# Reading a nanobody interface, swap by swap

Our target is an AlpA family transcriptional regulator from Oxalobacteraceae, possibly one domain of it.

Target sequence: MNQPKKFLRLPAVIDIVGIQRTAIYERIKAGNFPKPISLGPRAVVWDSTEIASWQEDCIASARSPTPT

Our binder is a nanobody of 125 residues, and it starts with no convincing placement on the target.

Starting sequence: DVQLVESGGGLVNPGGSLRLSCAASGRTGILLLMGWFRQAPGKEREFVVAIRISGRTKDAVSLEGRFTISRDNAKNTVYLQINSLRPEDTAVYYCASVDNNRYNINYLPEDFAYWGQGTLVTVSS

Every structure and outcome here is computed, with nothing measured in a lab. Numbering runs sequentially along each chain rather than by an antibody scheme. Each trial modifies the best design so far, the current lead. Residues are the binder's unless marked as the target's.

## Trial 1: S54V and Y103P

Ser54 in CDR2 and Tyr103 in CDR3 have no reliable contacts yet. Do these swaps disrupt association with the target?

Result: Yes, predicted association suffers. The variant also lacks a credible placement, so contacts cannot tell us why.

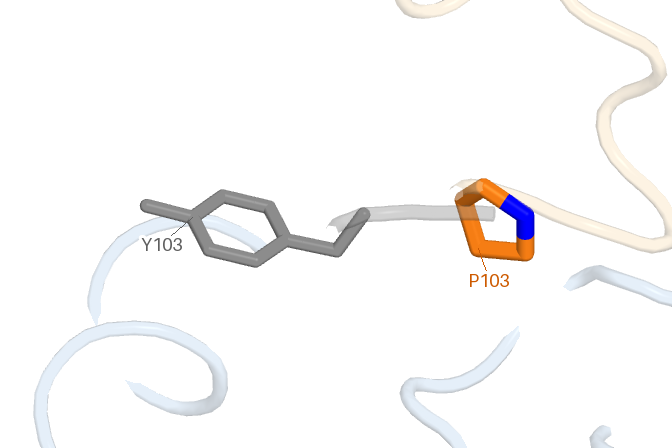
Y103P, with the old binder laid onto the new pose, in the close-up colours of gray for old, orange for new and blue for target residues, none of which is near enough to draw here. Dashes in these pictures mark polar contacts in a single prediction; only those that persist from model to model count as bonds in the text.

## Trial 2: R27G and N104E

Arg27 in CDR1 and Asn104 in CDR3 likewise have no defined partners. Imagine changing only these two. How would affinity compare?

Result: Predicted affinity is higher, and this becomes the current lead. Glu104 pairs backbone to backbone with target Gly31, lies against target Lys35 and hydrogen-bonds to that lysine's backbone. Gly27 makes no consistent contact. CDR3 seems to have found a foothold, though either swap could be responsible.

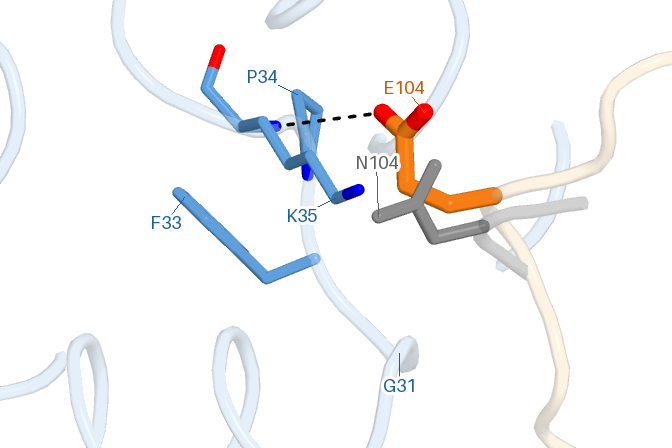
N104E beside target Gly31, Phe33, Pro34 and Lys35.

## Trial 3: Y103L and E104Q

Tyr103 rests on target Asn32, Pro34 and Trp54 and hydrogen-bonds to target Gly31, Glu50 and Ser53. Glu104 holds target Gly31 and Lys35. Would you expect these swaps to help engagement?

Result: No, they should hinder it greatly, and the modelled pose becomes uncertain. Leucine lacks the ring and hydroxyl, and glutamine lacks the charge; either loss might unseat CDR3.

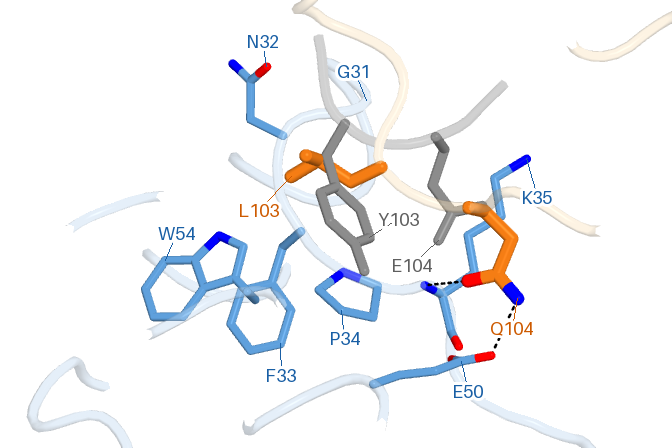
Y103L and E104Q near target Gly31, Pro34, Lys35, Glu50 and Trp54.

## Trial 4: I53K and R102Q

Ile53 in CDR2 sits against target Asp57, Ala60 and Ser61, while Arg102 in CDR3 grazes target Gly31 and Asn32. Is this variant predicted to improve on the current lead?

Result: No, it is a step backward, with no dependable pose. Lysine may fit poorly where a compact hydrophobic group lay against the helix, but Arg102 changes too.

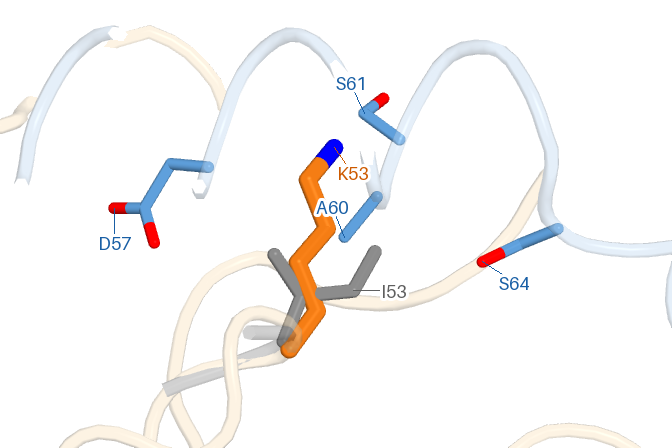
I53K laid onto the earlier pose, by target Asp57, Ala60, Ser61 and Ser64.

## Trial 5: R56L and Y103V

Arg56 in CDR2 touches and hydrogen-bonds to target Ser53. Tyr103 spans the target's Gly31 loop and the helix bearing Trp54. Could these swaps cost the binder some grip?

Result: Yes, the predicted grip loosens sharply and the placement is lost. Valine is probably too short to bridge loop and helix, although Leu56 may share the blame.

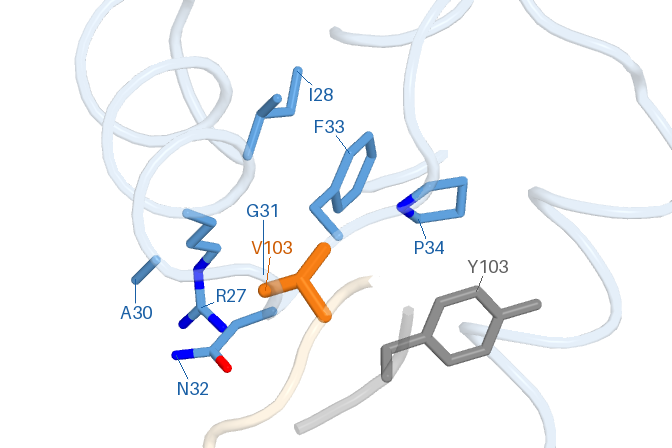
Y103V laid onto the earlier pose, near target Gly31, Asn32, Phe33 and Pro34.

## Trial 6: G29F and L32R

In CDR1, Gly29 brushes target Pro67 and Leu32 has no stable partner. Do these swaps disrupt association?

Result: No, predicted association is strongly promoted, and this becomes the current lead. Arg32 lies against target Cys58, while Phe29 still only brushes target Pro67. Arg102 settles on target Gly31 and Tyr103 on target Phe33, though Ile30 and framework Asn76 lose contacts with the target's tail. Arginine's reach and charge plausibly suit this acidic helix, but its effect is not isolated.

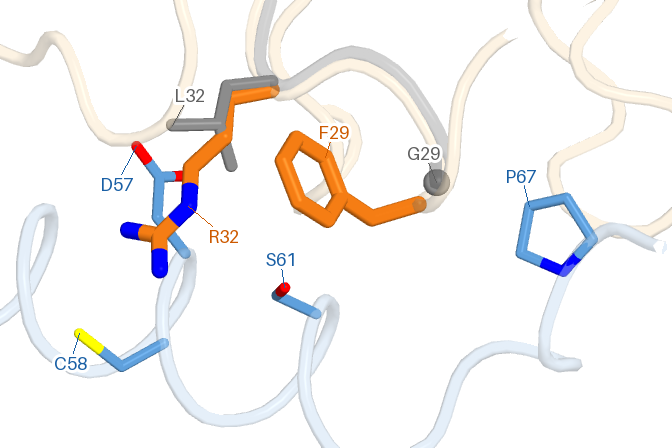
L32R and G29F with target Asp57, Cys58, Ser61 and Pro67.

## Trial 7: F29Y and R102I

Phe29 skims target Pro67, and Arg102 rests on target Gly31. Picture the current lead with just these swaps. How would affinity compare?

Result: Predicted affinity is far lower. Tyr29 behaves like phenylalanine, but Ile102 only grazes target Ala30 and Gly31. Arg32 leaves target Cys58 for a salt bridge with target Asp57, which loses contacts with Arg52 and Ser54. A branched side chain at 102 may seat CDR3 badly.

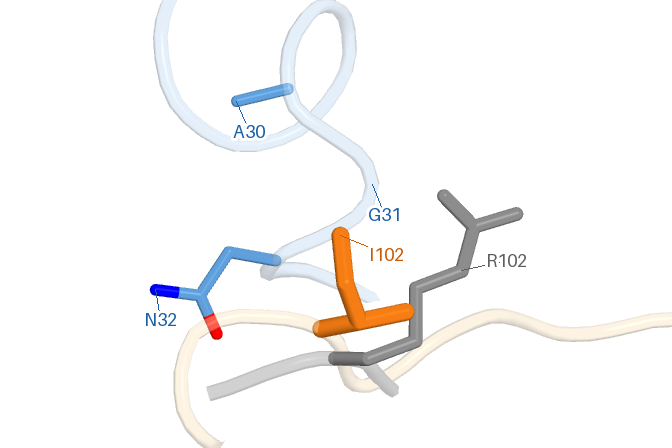
R102I beside target Ala30, Gly31 and Asn32.

## Trial 8: I30V and N100D

Ile30 in CDR1 lies on target Ser64 and Pro67, and Asn100 in CDR3 just reaches target Asn32. Would you expect these swaps to help engagement?

Result: Yes, they are predicted to help, and this becomes the current lead. Val30 nestles against target Ser61, Ser64 and Thr66. Target Pro67 gains backbone hydrogen bonds with Gly26 and Gly27, plus contact with Leu31. The smaller valine may let the tail draw closer. Asp100 remains peripheral, though its charge could contribute.

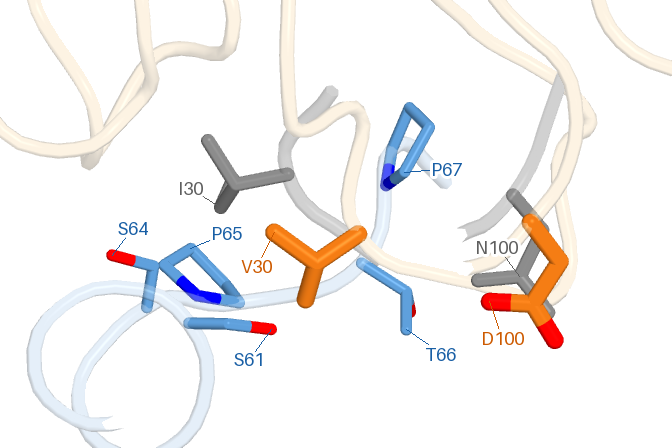
I30V and N100D, with target Ser61, Ser64, Thr66 and Pro67.

## Trial 9: L31K and Y103F

Leu31 in CDR1 covers target Pro67. Tyr103 lies among target Asn32, Phe33, Pro34 and Trp54, hydrogen-bonding to target Glu50 and Ser53. Is this variant a predicted improvement?

Result: No, it is a large step backward. Phe103 keeps the ring contacts but, lacking a hydroxyl, drops the bonds to target Glu50 and Ser53. Lys31 only grazes target Ser61, and the backbone bonds to target Pro67 vanish. Both losses probably matter.

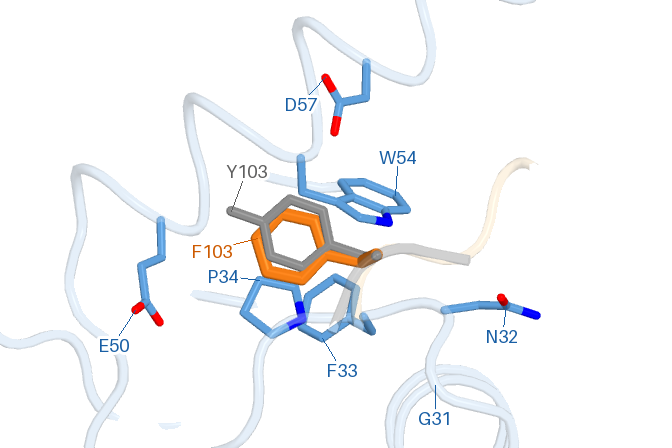
Y103F among target Asn32, Phe33, Pro34, Glu50 and Trp54.

## Trial 10: T28K and R56P

Thr28 in CDR1 brushes target Thr66, and Arg56 now forms a salt bridge with target Glu56. Could these swaps cost some grip?

Result: No, the predicted grip stays about as before, and we keep the current lead. Lys28 is equally peripheral and Pro56 has no lasting contact. The salt bridge appears dispensable, as exposed ones often are. Even losing a hydrogen bond from Tyr103 to target Glu50 is tolerated.

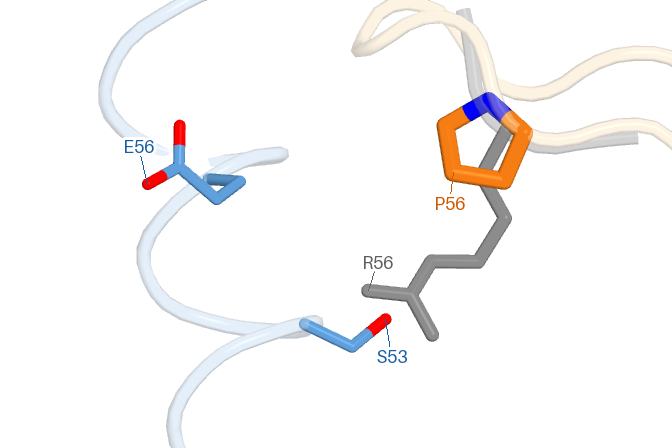
R56P near target Ser53 and Glu56.

## Trial 11: F29L and R56L

Phe29 lightly touches target Thr66 and Pro67, while Arg56 pairs with target Glu56. Do these swaps disrupt association?

Result: Yes, predicted association is badly disrupted. The pose shifts, Leu56 lands on target Glu50, Leu29 finds no partner and the backbone bonds to target Pro67 disappear. Since Pro56 is tolerated, the missing salt bridge is an unlikely explanation. Phe29 may shape CDR1, or Leu56 may favor another placement.

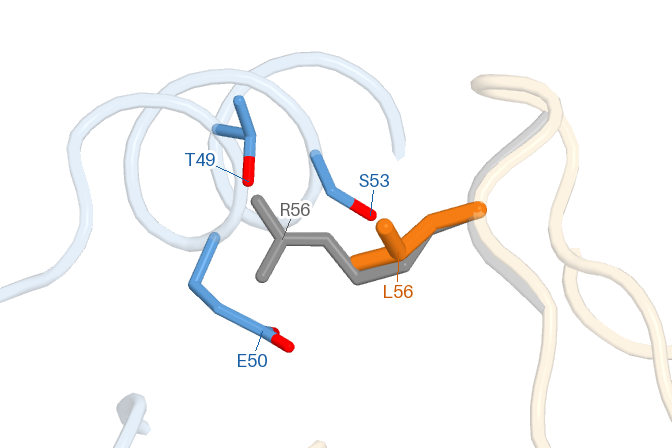
R56L, with the old binder laid onto the new pose, near target Thr49, Glu50 and Ser53.

## Trial 12: R32S and I53Q

Arg32 contacts target Cys58, and Ile53 lies on target Asp57, Ala60 and Ser64. Imagine making only these swaps. How would affinity compare?

Result: Predicted affinity is much lower, and no trustworthy pose remains. Serine lacks reach and glutamine is polar, so two supports along the same helix may go together.

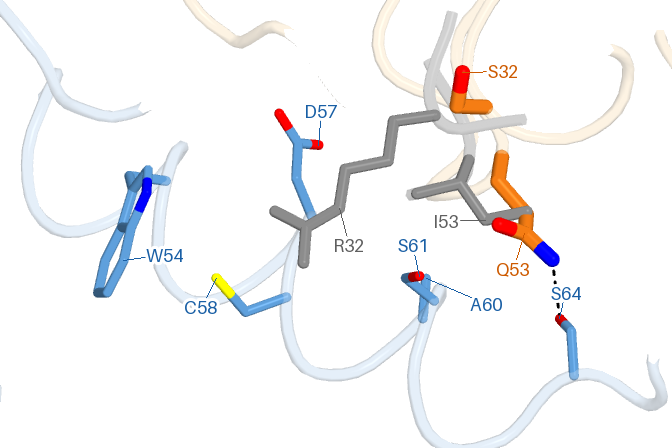
I53Q and R32S by target Asp57, Cys58, Ala60 and Ser64.

## Trial 13: G27M and V30I

Gly27 bonds through its backbone to target Pro67, and Val30 fits against target Ser61, Ser64 and Thr66. Would you expect these swaps to help engagement?

Result: No, the prediction is that they hinder it severely. Met27 has no steady partner, Ile30 moves onto target Pro67, and Gly26 and Leu31 lose that proline. Added bulk at either position probably displaces the tail.

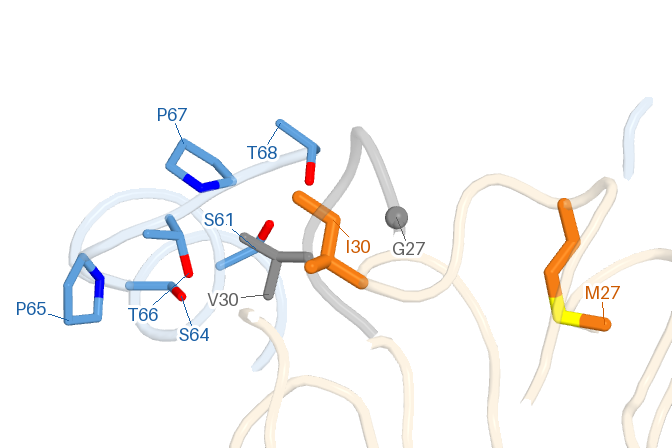
V30I and G27M along the target from Ser61 to Thr68.

## Trial 14: G27R and R32Q

Gly27 holds the backbone of target Pro67, and Arg32 leans on target Cys58. Is this variant predicted to be an improvement?

Result: No, it falls far behind. Gln32 hydrogen-bonds to target Ser61 instead, Arg27 makes no stable contact, and Gly26 and Val30 lose contacts with the tail. The new bond apparently cannot repay those losses.

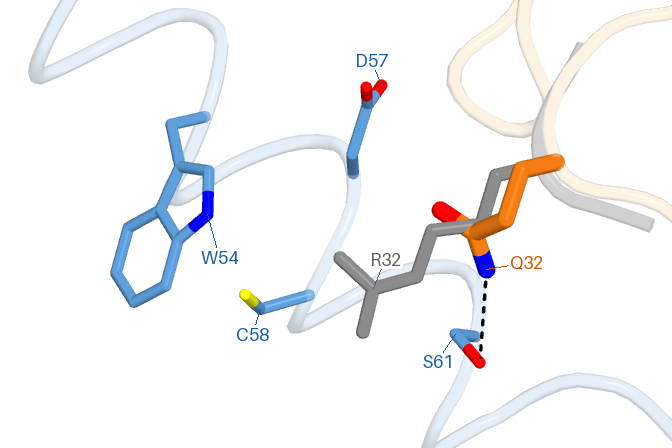
R32Q near target Trp54, Asp57, Cys58 and Ser61.

## Trial 15: R32Y and D100G

Arg32 meets target Cys58, while Asp100 only skims target Asn32. Could these swaps cost some grip?

Result: Yes, the modelled grip loosens greatly. Tyr32 lies on target Asp57 and Ser61 and hydrogen-bonds to the serine. Gly100 has no steady contact, and Arg102 and Glu104 stop resting on target Gly31. Losing arginine's charge may hurt, or glycine may make CDR3 too flexible.

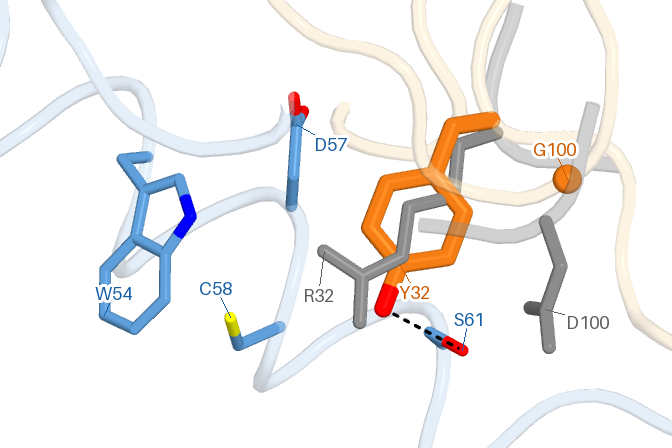
R32Y and D100G, with target Trp54, Asp57, Cys58 and Ser61.

## Trial 16: V30I and R102G

Val30 touches target Ser61, Ser64 and Thr66. Arg102 rests on target Gly31 and hydrogen-bonds to the backbone of target Ala30. Do these swaps disrupt association?

Result: Yes, predicted association is heavily disrupted and the pose is unresolved. Earlier designs hold a pose with Ile30, so suspicion falls more on removing the arginine.

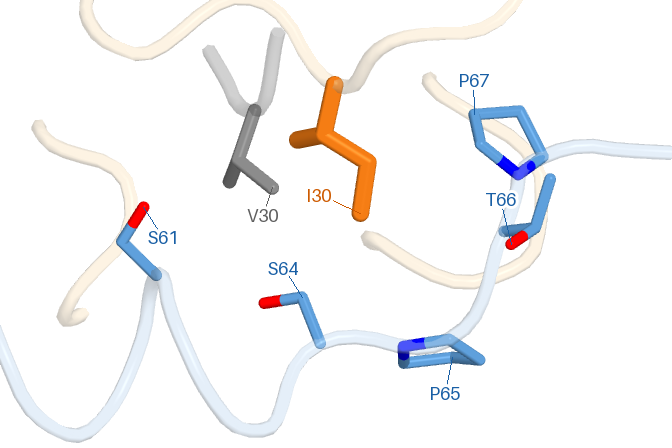
V30I beside target Ser61, Ser64, Thr66 and Pro67.

## Trial 17: G27F and R102N

Gly27 pairs with target Pro67, and Arg102 holds target Ala30 and Gly31. Suppose only these two change. How would affinity compare?

Result: Expected affinity is far lower, with no reliable placement. Phenylalanine may crowd the tail, while asparagine may be too short to replace arginine.

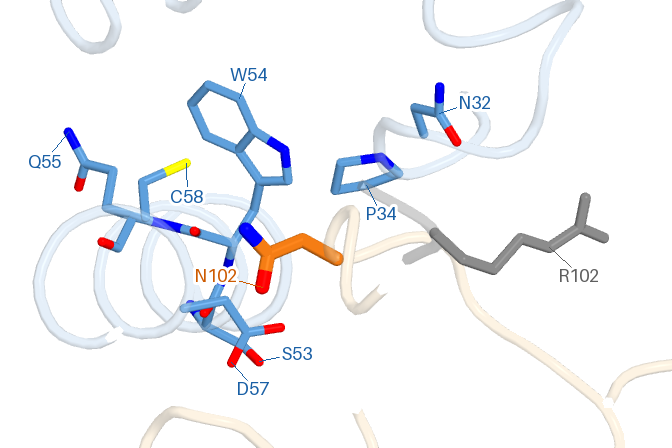
R102N laid onto the earlier pose, near target Asn32, Pro34, Trp54 and Asp57.

## Trial 18: G27A and D100N

Gly27 makes its backbone bond to target Pro67, and Asp100 brushes target Asn32. Would you expect these small swaps to help engagement?

Result: No, they should hinder it in the model. Ala27 only grazes target Pro67, Gly26 loses its bond there and Asn100 has no consistent contact. Even a methyl group may disturb the backbone pairing, though the lost charge at 100 could also count.

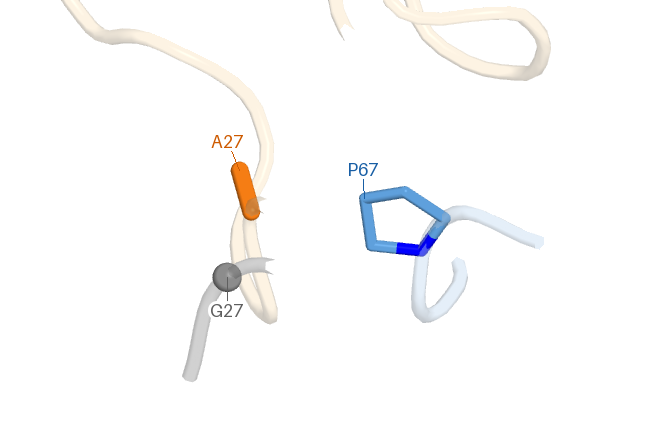
G27A next to target Pro67.

## Trial 19: I53Y and R56Y

Ile53 sits on target Asp57, Ala60 and Ser64, and Arg56 bridges to target Glu56. Is this variant a predicted improvement?

Result: No, it is a major step backward, without a credible pose. Arg56 appears replaceable, so an oversized ring at 53 is a reasonable suspect, though Tyr56 may also interfere.

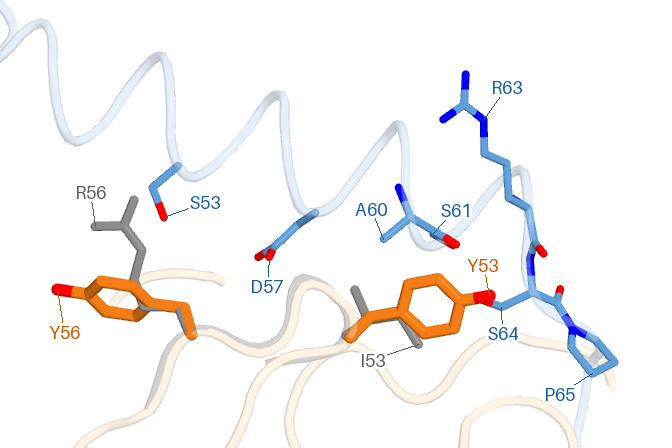
I53Y and R56Y laid onto the earlier pose, by target Ser53, Asp57, Ala60 and Ser64.

## What this target wants

The best design comes from trial 8 and carries R27G, G29F, I30V, L32R, N100D and N104E. It is predicted to bind far better than the start, with a confidently modelled interface.

Final sequence: DVQLVESGGGLVNPGGSLRLSCAASGGTFVLRLMGWFRQAPGKEREFVVAIRISGRTKDAVSLEGRFTISRDNAKNTVYLQINSLRPEDTAVYYCASVDDNRYEINYLPEDFAYWGQGTLVTVSS

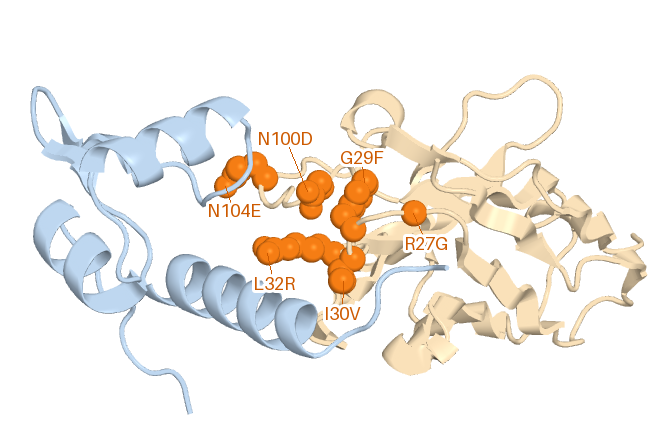
The final complex, with the target pale blue, the binder pale orange and side chains that differ from the start as orange spheres.

Because swaps come in pairs, preferences at single positions remain inferences. In CDR3, the predictions favor Tyr103, with its ring between the target's Gly31 loop and Trp54 and its hydroxyl toward target Glu50 and Ser53. They favor a long Arg102 at target Ala30 and Gly31, and Glu104 at target Lys35, despite the like charge of nearby target Glu50.

Along the target's helix, they favor Arg32 against Cys58 and a compact, hydrophobic Ile53 by Ala60, with Arg52 and Ser54 bonding to target Asp57. At the target's tail, they favor Gly26 and Gly27 for backbone pairing, a small Val30 and a nonpolar Leu31 on target Pro67. Phe29 and Asp100 touch little but are best kept, while Lys28 and Pro56 are tolerated together.

The predictions argue against any side chain at 27, extra bulk at 30, polar or large residues at 53, and replacing Arg32, Arg102 or Tyr103. A new hydrogen bond or salt bridge is no reason to accept a swap that dislodges these contacts.